# Fitting a nanobody to a PepSY-like domain

The target is a beta-lactamase-inhibitor-like, PepSY-like domain-containing protein from Flavobacterium, possibly just one domain of it. The binding site combines a helical surface, a short loop and a beta strand.

Target sequence: MKKKNLLLAILFSLTLSVGATTYESTVLPVIEGKQEKEYRKIDVSQVPADVLKSISAKYAGYSLTEAFVSEDAEYKVALLKEGNKVTAFYKATGEFIKEA

Starting nanobody (VHH): QVQLQESGGGLVQPGGSLRLSCAASGGTFSSGFMSWVRQAPGEGREWVSSIYWSGGLTFYADSVKGRFTIARDNVKNTLYLLMDSLKSDDTAVYYCAKGNGIFSITEYDHWGQGTQVTVSS

Folding the sequences together gives this model.
Amino acid sequence: MKKKNLLLAILFSLTLSVGATTYESTVLPVIEGKQEKEYRKIDVSQVPADVLKSISAKYAGYSLTEAFVSEDAEYKVALLKEGNKVTAFYKATGEFIKEA
Amino acid sequence: QVQLQESGGGLVQPGGSLRLSCAASGGTFSSGFMSWVRQAPGEGREWVSSIYWSGGLTFYADSVKGRFTIARDNVKNTLYLLMDSLKSDDTAVYYCAKGNGIFSITEYDHWGQGTQVTVSS
């Protein structure tokens, strides 16, 4: 499953409930759908060295348990320390994007 | 010239524990990975665990997750492998190694001599 597109994208050939509604402020967000970047699981050995260096510097003492990559080469990593689980995102260059 | 010396191997019963040590000398480990690799009789070498020395990010093979713990001491330049809940399948010579990648053991540039771990009832 590549991507979940609950987009307003025009051709939603769905029959939407009619209910007129308040709008607008949500026209795009309601129909913006949930755009989740798609990640595929990879072996942790496939994570670039610059990313590993950055992770190790920011998450000292953590264990990297799972890794994923998106089509545009962003890395999602699962980290664990003493029961604390963290998900972090990095560019292939090692630049920190965000923590989830 | 980095020199690596393992110790702490021995004979242990199933379910037992051991701590392996790898003393490092002749260089610096501030960057790069230190790893444990094992070789069972008649088998190829199997990666066990790695630690990125700076910051201490750790990695484990699925076969040892939850049972083994890799650790390092920056002051003593010593790598450890704490092995719990040992099984007969853990019988092997355990090597300490230094390299730039985690799982490309053919590219590790320094190896210790190995220490024997035997798990036998």

On the target, Val44, Ser45, Leu52, Lys53, Ile55 and Ser56 lie in helices, Gly61 and Tyr62 in the loop, and Ser63 to Thr65 in the strand. Numbering runs sequentially along each chain and follows no antibody scheme.

All structures and outcomes here are computed rather than measured, so read every change in binding as a prediction. Each mutant is built from, and compared with, the best design so far, called the working design.

## CDR2 along the helix and strand

The first mutant makes two replacements in the binder's CDR2 loop, Tyr52Gln and Leu57Arg. Tyr52 rests against target Lys53 and Ser56, while Leu57 nestles among target Ile55, Ser56, Tyr62, Ser63 and Leu64. If these replacements were made, binding would probably be severely compromised. No reliable bound arrangement emerges, plausibly because a charged arginine is costly to bury in leucine's place.

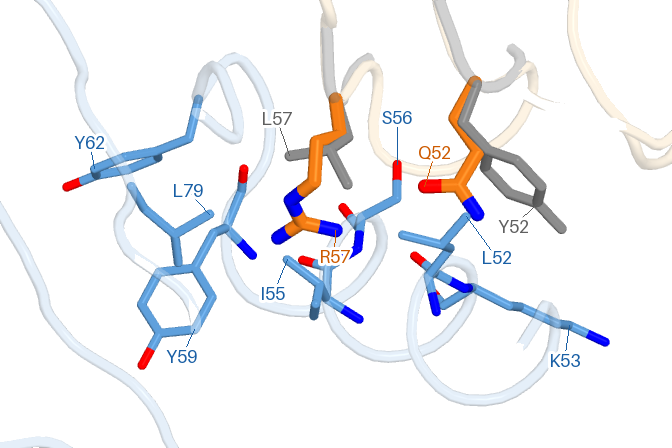
Leu57Arg and Tyr52Gln overlaid on the earlier pose near target Lys53, Ile55 and Ser56, with old side chains gray, new ones orange and target residues blue. Only one of the repeated predictions is pictured each time, with dashes for its possible hydrogen bonds; the text goes by what most predictions agree on, which may be fewer bonds.

Next come Ser54Phe and Leu57Glu, with Phe103Thr in CDR3. Binder Ser54 hydrogen-bonds through its backbone to target Ser56, Leu57 spans helix and strand, and Phe103 covers target Val44 and Ser45. The predicted takeaway is that binding deteriorates sharply. The modelled complex is uncertain, and a buried charge at 57 is again one possible cause.

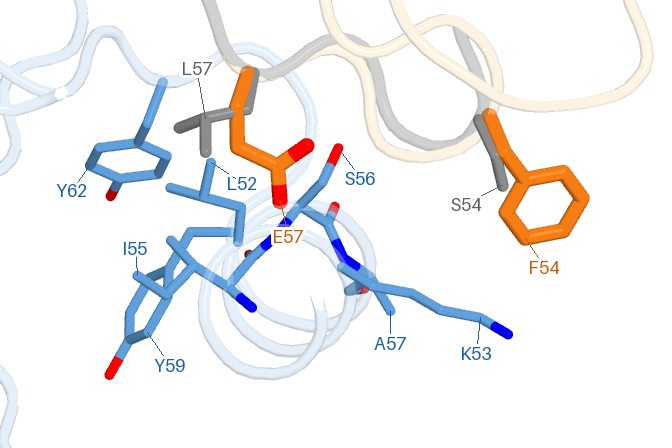
Leu57Glu and Ser54Phe overlaid on the earlier pose, near target Lys53, Ile55, Ser56 and Tyr62.

Leu57Asn and Thr58Tyr change that same leucine and its neighbor. Binder Thr58 pairs backbone to backbone with target Tyr62 and Leu64, with further hydrogen bonds to Tyr62 and Ser63. Given these replacements, predicted binding drops steeply. The nanobody finds no convincing placement, which suggests that even an uncharged polar group may suit 57 poorly, though Tyr58 could share the blame.

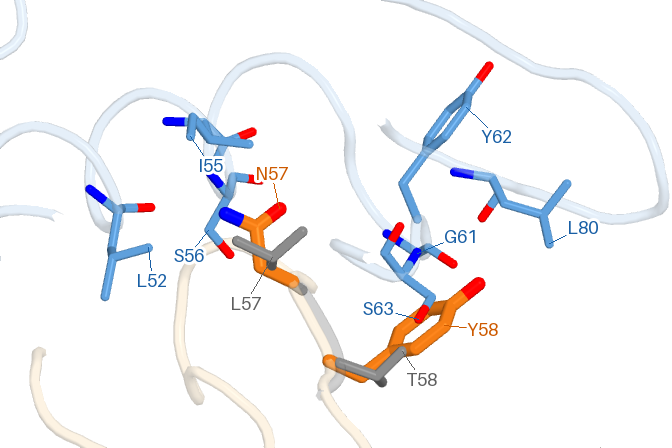
Leu57Asn and Thr58Tyr overlaid on the earlier pose, near target Ile55, Tyr62 and Ser63.

The binder is next altered by Thr58Phe and Phe59Ile, replacing the strand-pairing threonine and a ring that lies on target Val44, Leu52 and Leu64. Its modelled grip is thereby loosened. Phe58 keeps the backbone pairing and touches target Gly61 and Ser63, while Ile59 keeps the old ring's partners. Binder Leu57 reaches target Leu52, and binder Lys65 bonds to the backbone of target Thr65. However, binder Ser54 and Leu57 lose their hydrogen bonds to target Ser56, and Leu57 leaves target Tyr62, so CDR2 may sit less snugly.

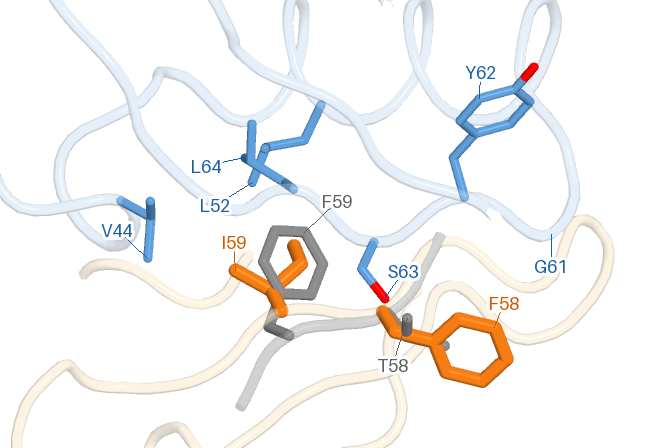
Thr58Phe and Phe59Ile beside target Val44, Leu52, Ser63 and Leu64.

## The helical surface and CDR3

Another mutant combines Tyr52Leu, Thr58Lys and Gly101Thr. Tyr52 leans on target Lys53 and Ser56, Thr58 pairs with the strand, and Gly101 in CDR3 has no lasting target contact. For this mutant, binding probably improves. Binder Leu52 keeps the tyrosine's partners and also meets the target's own Leu52. Lys58 preserves the backbone pairing, and both it and framework Tyr60 rest on target Ser63. Thr101 still makes no steady contact. Better nonpolar packing may explain the gain, but no single replacement can be credited. All three enter the working design.

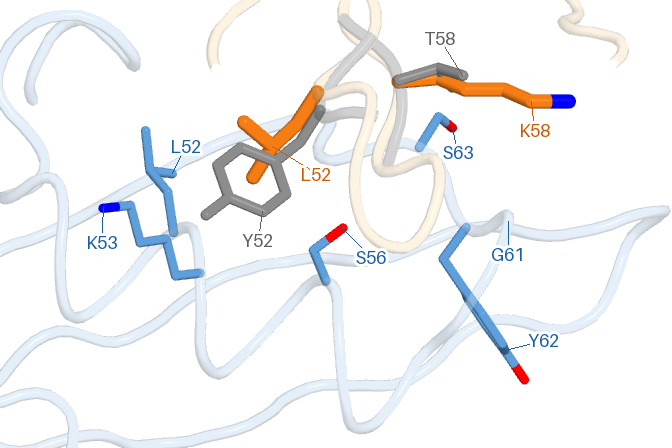
Thr58Lys and Tyr52Leu beside target Leu52, Lys53, Ser56 and Ser63.

Ser54Lys and Phe103Leu revisit the serine bonded to target Ser56 and the ring over target Val44 and Ser45. Relative to the working design, predicted affinity rises. Lys54 keeps the hydrogen bond, which uses only its backbone, while Leu103 touches just target Ser45. The contacts do not explain the gain. Both replacements are carried forward.

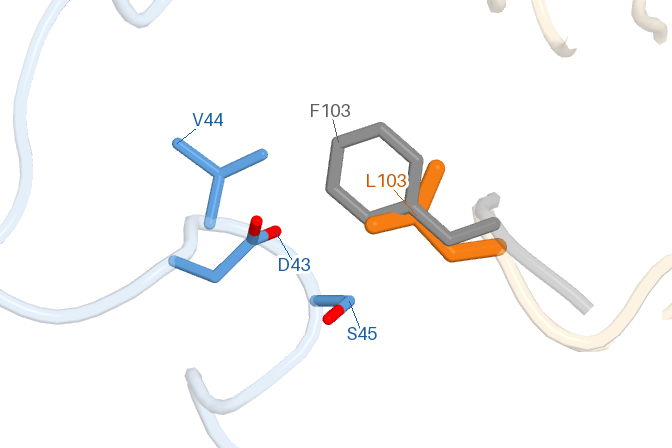
Phe103Leu beside target Asp43, Val44 and Ser45.

Phe33Arg, Gly56Asn and Ile102Thr involve all three CDRs. Phe33 touches target Leu52, Gly56's backbone bonds to target Ser56, and Ile102 now lies against target Val44. If these replacements were made, binding would probably be badly compromised. Arg33 has no steady partner, Asn56 rests on target Gly61, and Thr102 only grazes target Ala49. Binder positions 54, 56 and 57 all lose their hydrogen bonds to target Ser56. Binder Leu52 trades target Lys53 for target Leu52, and framework Trp47 meets target Val44 and Ser45. Losing nonpolar cover and a flexible glycine together seems to shift the nanobody.

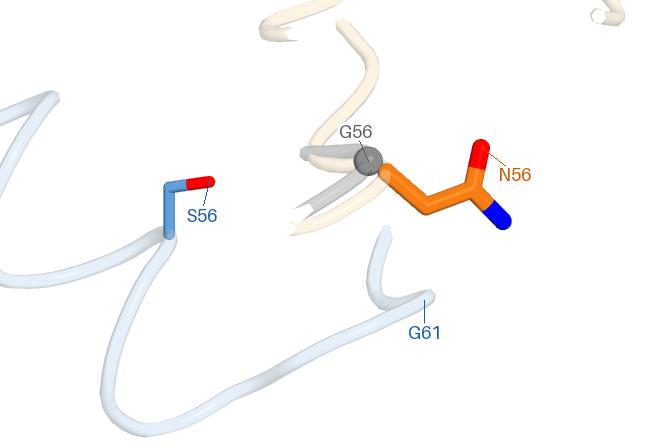
Gly56Asn beside target Ser56 and Gly61.

## The CDR2 turn and its flanks

Gly55Ile and Lys58Phe alter two backbone contacts: Gly55 bonds to target Gly61, and Lys58 to target Tyr62 and Leu64. The takeaway from modelling is that binding deteriorates greatly. No trustworthy pose is found. Glycine allows backbone angles that branched isoleucine resists, so the turn may be distorted.

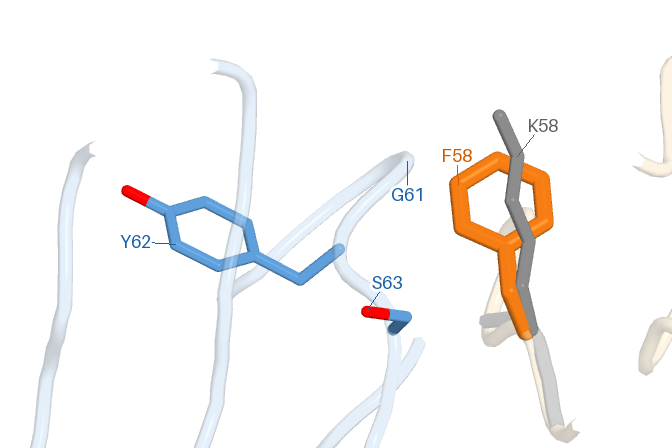
Lys58Phe overlaid on the earlier pose, near target Gly61, Tyr62 and Ser63.

Gly55Leu and Leu103Ser replace the glycine facing target Gly61 and the leucine on target Ser45. Given this pair, expected binding drops sharply, and the binder's position becomes uncertain. A strained turn could again be responsible, as could lost nonpolar contact at 103.

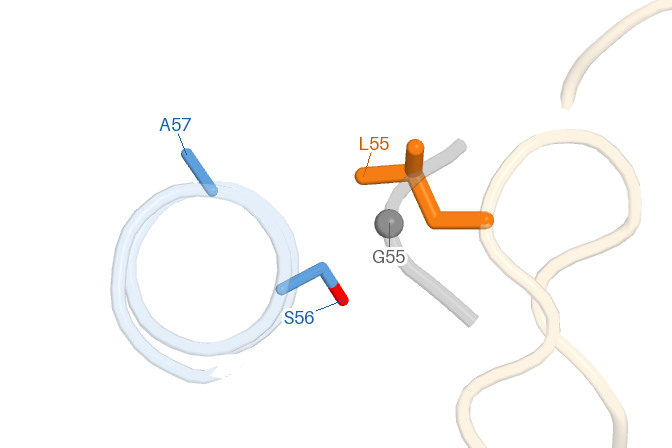
Gly55Leu beside target Ser56 and Ala57.

The binder is then altered by Leu52Ser, Lys58Thr and Leu103Phe. Its Leu52 touches target Lys53 and Ser56, Lys58 follows the strand, and Leu103 meets target Ser45. The predicted grip is greatly loosened, leaving no well-defined complex. Thr58 and Phe103 were both accommodated in the starting design, so suspicion falls on Ser52, which may be too small and polar to cover the helix.

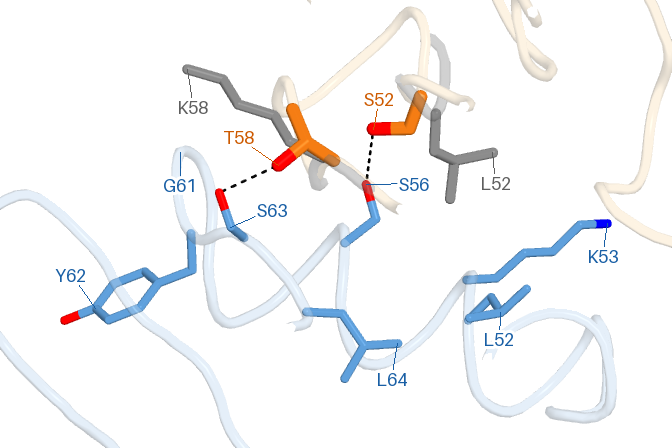
Lys58Thr and Leu52Ser beside target Lys53, Ser56, Tyr62 and Ser63.

## The nonpolar patch around target Val44 and Leu64

Gly55Pro and Phe59His change the glycine bonded to target Gly61 and the ring on target Val44, Leu52 and Leu64. For this mutant, binding probably deteriorates severely. There is no dependable structure to inspect, but proline restricts the backbone and lacks an amide hydrogen, and histidine is rather polar for this greasy patch. Either could matter.

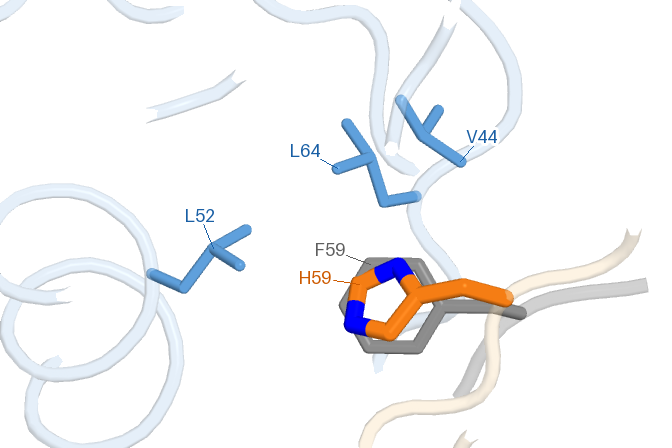
Phe59His beside target Val44, Leu52 and Leu64.

Phe59Tyr and Ile102Trp enlarge two binder residues that both touch target Val44. Computed affinity falls far below that of the working design. With no credible pose, crowding is only an inference: the shared space may not accept an added hydroxyl and a bulky indole.

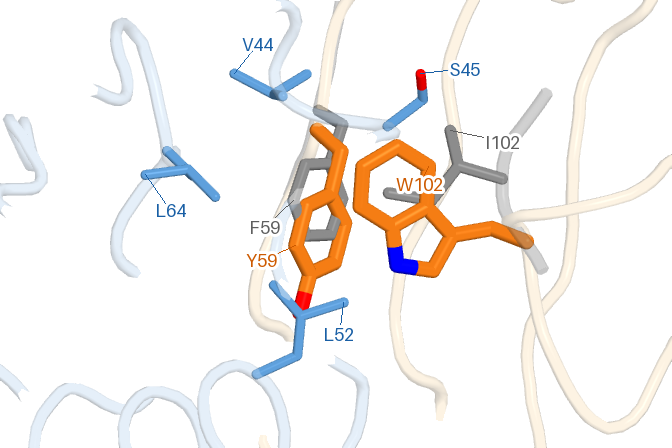
Phe59Tyr and Ile102Trp beside target Val44, Ser45, Leu52 and Leu64.

Leu57Val, Lys58Tyr and Phe59Leu rewrite the stretch that touches target Ile55, pairs with the strand and covers the nonpolar patch. If all three were made, binding would probably be heavily compromised. The binder has no clear seat on the target. Valine and leucine are still hydrophobic, so reach and shape may matter too, although the aromatic at 58 clouds that reading.

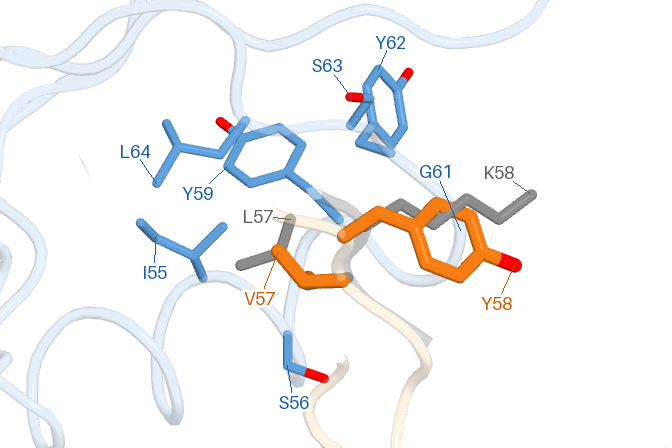
Leu57Val and Lys58Tyr beside target Ile55, Ser56, Tyr62 and Ser63.

Leu52Gln and Phe59Val replace the leucine on target Lys53 and Ser56 and the ring over the patch. Here the predicted takeaway is much weaker binding. The bound geometry is unresolved. Valine may be too short to span the patch, and glutamine may pack less well against the helix.

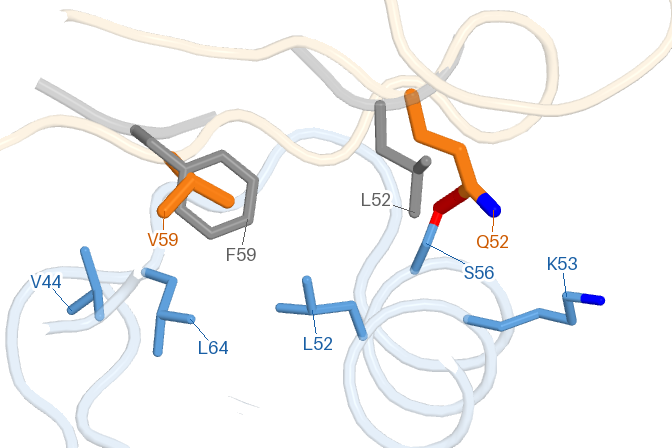
Phe59Val and Leu52Gln beside target Val44, Leu52, Lys53, Ser56 and Leu64.

## Around target Ser56

Gly56His and Leu103Lys change a glycine bonded to target Ser56 and the leucine on target Ser45. Given these replacements, modelled binding drops steeply, with no reliable docking. Histidine may crowd the turn, while lysine brings charge to a position previously held by nonpolar side chains.

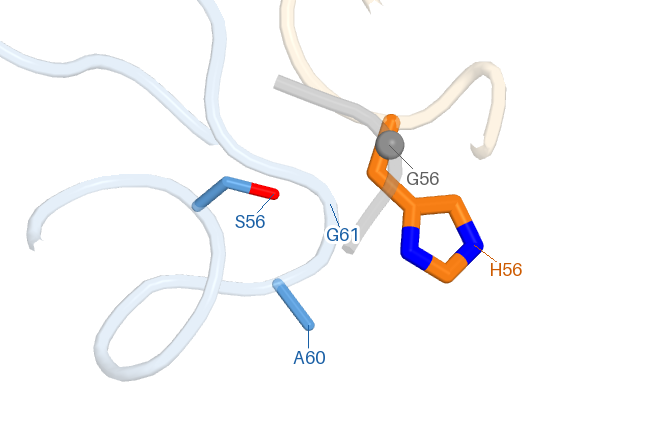
Gly56His beside target Ser56, Ala60 and Gly61.

Leu52Ser, Leu57Ser and Phe59Leu shrink the binder's side chains over target Lys53, Ile55 and Val44, respectively. The expected grip is thereby much loosened. No clear interface forms in the model, probably because so much nonpolar surface is removed at once.

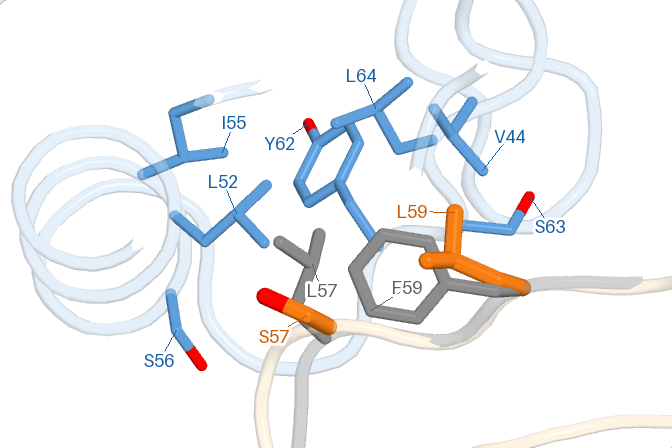
Leu57Ser and Phe59Leu overlaid on the earlier pose, near target Val44, Leu52, Ile55 and Leu64.

Gly55Asn and Gly56Ile replace both turn glycines, whose backbones bond to target Gly61 and Ser56, respectively. For this mutant, binding probably deteriorates a great deal. Its placement is uncertain, consistent with a turn that needs glycine's flexibility or small size.

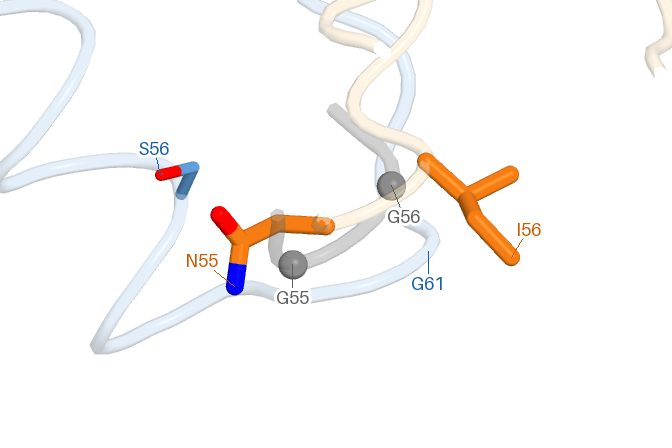
Gly55Asn and Gly56Ile beside target Ser56 and Gly61.

Phe33Asn, Gly56Leu and Leu57Tyr alter the ring on target Leu52, the glycine bonded to target Ser56 and the leucine between helix and strand. Relative to the working design, predicted affinity falls sharply. No convincing complex results, perhaps because CDR2 grows too bulky while CDR1 loses its hydrophobic contact.

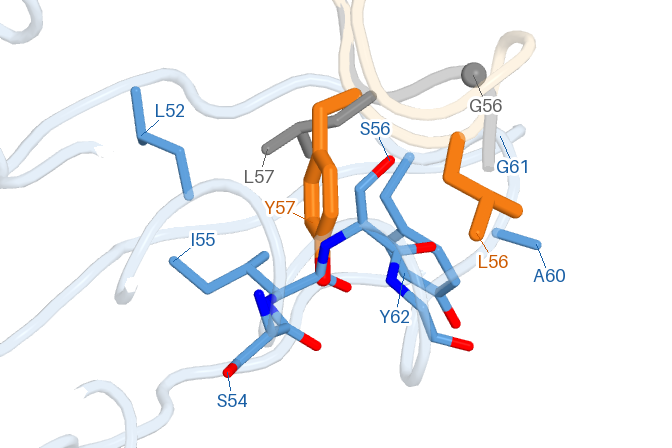
Leu57Tyr and Gly56Leu overlaid on the earlier pose, near target Ile55, Ser56, Gly61 and Tyr62.

## The whole interface

The best design carries Tyr52Leu, Ser54Lys, Thr58Lys, Gly101Thr and Phe103Leu. It is predicted to bind far better than the start, and its interface is modelled with confidence.

Final sequence: QVQLQESGGGLVQPGGSLRLSCAASGGTFSSGFMSWVRQAPGEGREWVSSILWKGGLKFYADSVKGRFTIARDNVKNTLYLLMDSLKSDDTAVYYCAKGNTILSITEYDHWGQGTQVTVSS

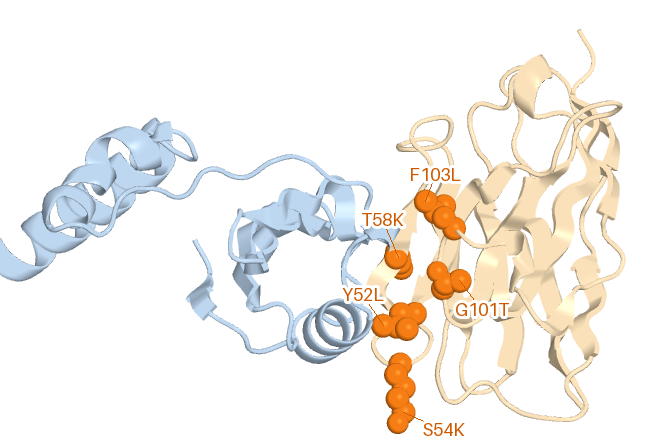
The final complex, with the target pale blue, the binder pale orange and side chains that differ from the start as orange spheres.

The predictions favor a binder whose CDR2 backbone fits closely against the target. Binder positions 54, 56 and 57 bond to target Ser56, position 55 to target Gly61, and position 58 to target Tyr62 and Leu64. Glycine is favored at 55 and 56. Lysine suits 54 and 58, where serine and threonine, respectively, also support the backbone bonds.

Around that backbone, the models favor well-sized nonpolar side chains on the binder: Leu57 between helix and strand, Phe59 over the hydrophobic patch, Phe33 and Leu52 against the helical surface, and Ile102 and Leu103 beside target Val44 and Ser45.

They argue against replacing the turn glycines, putting aromatics at 58, resizing 57 or 59, or making the nonpolar contacts polar or charged. Because every mutant combines replacements, these preferences are patterns across predictions, and no position's effect has been isolated.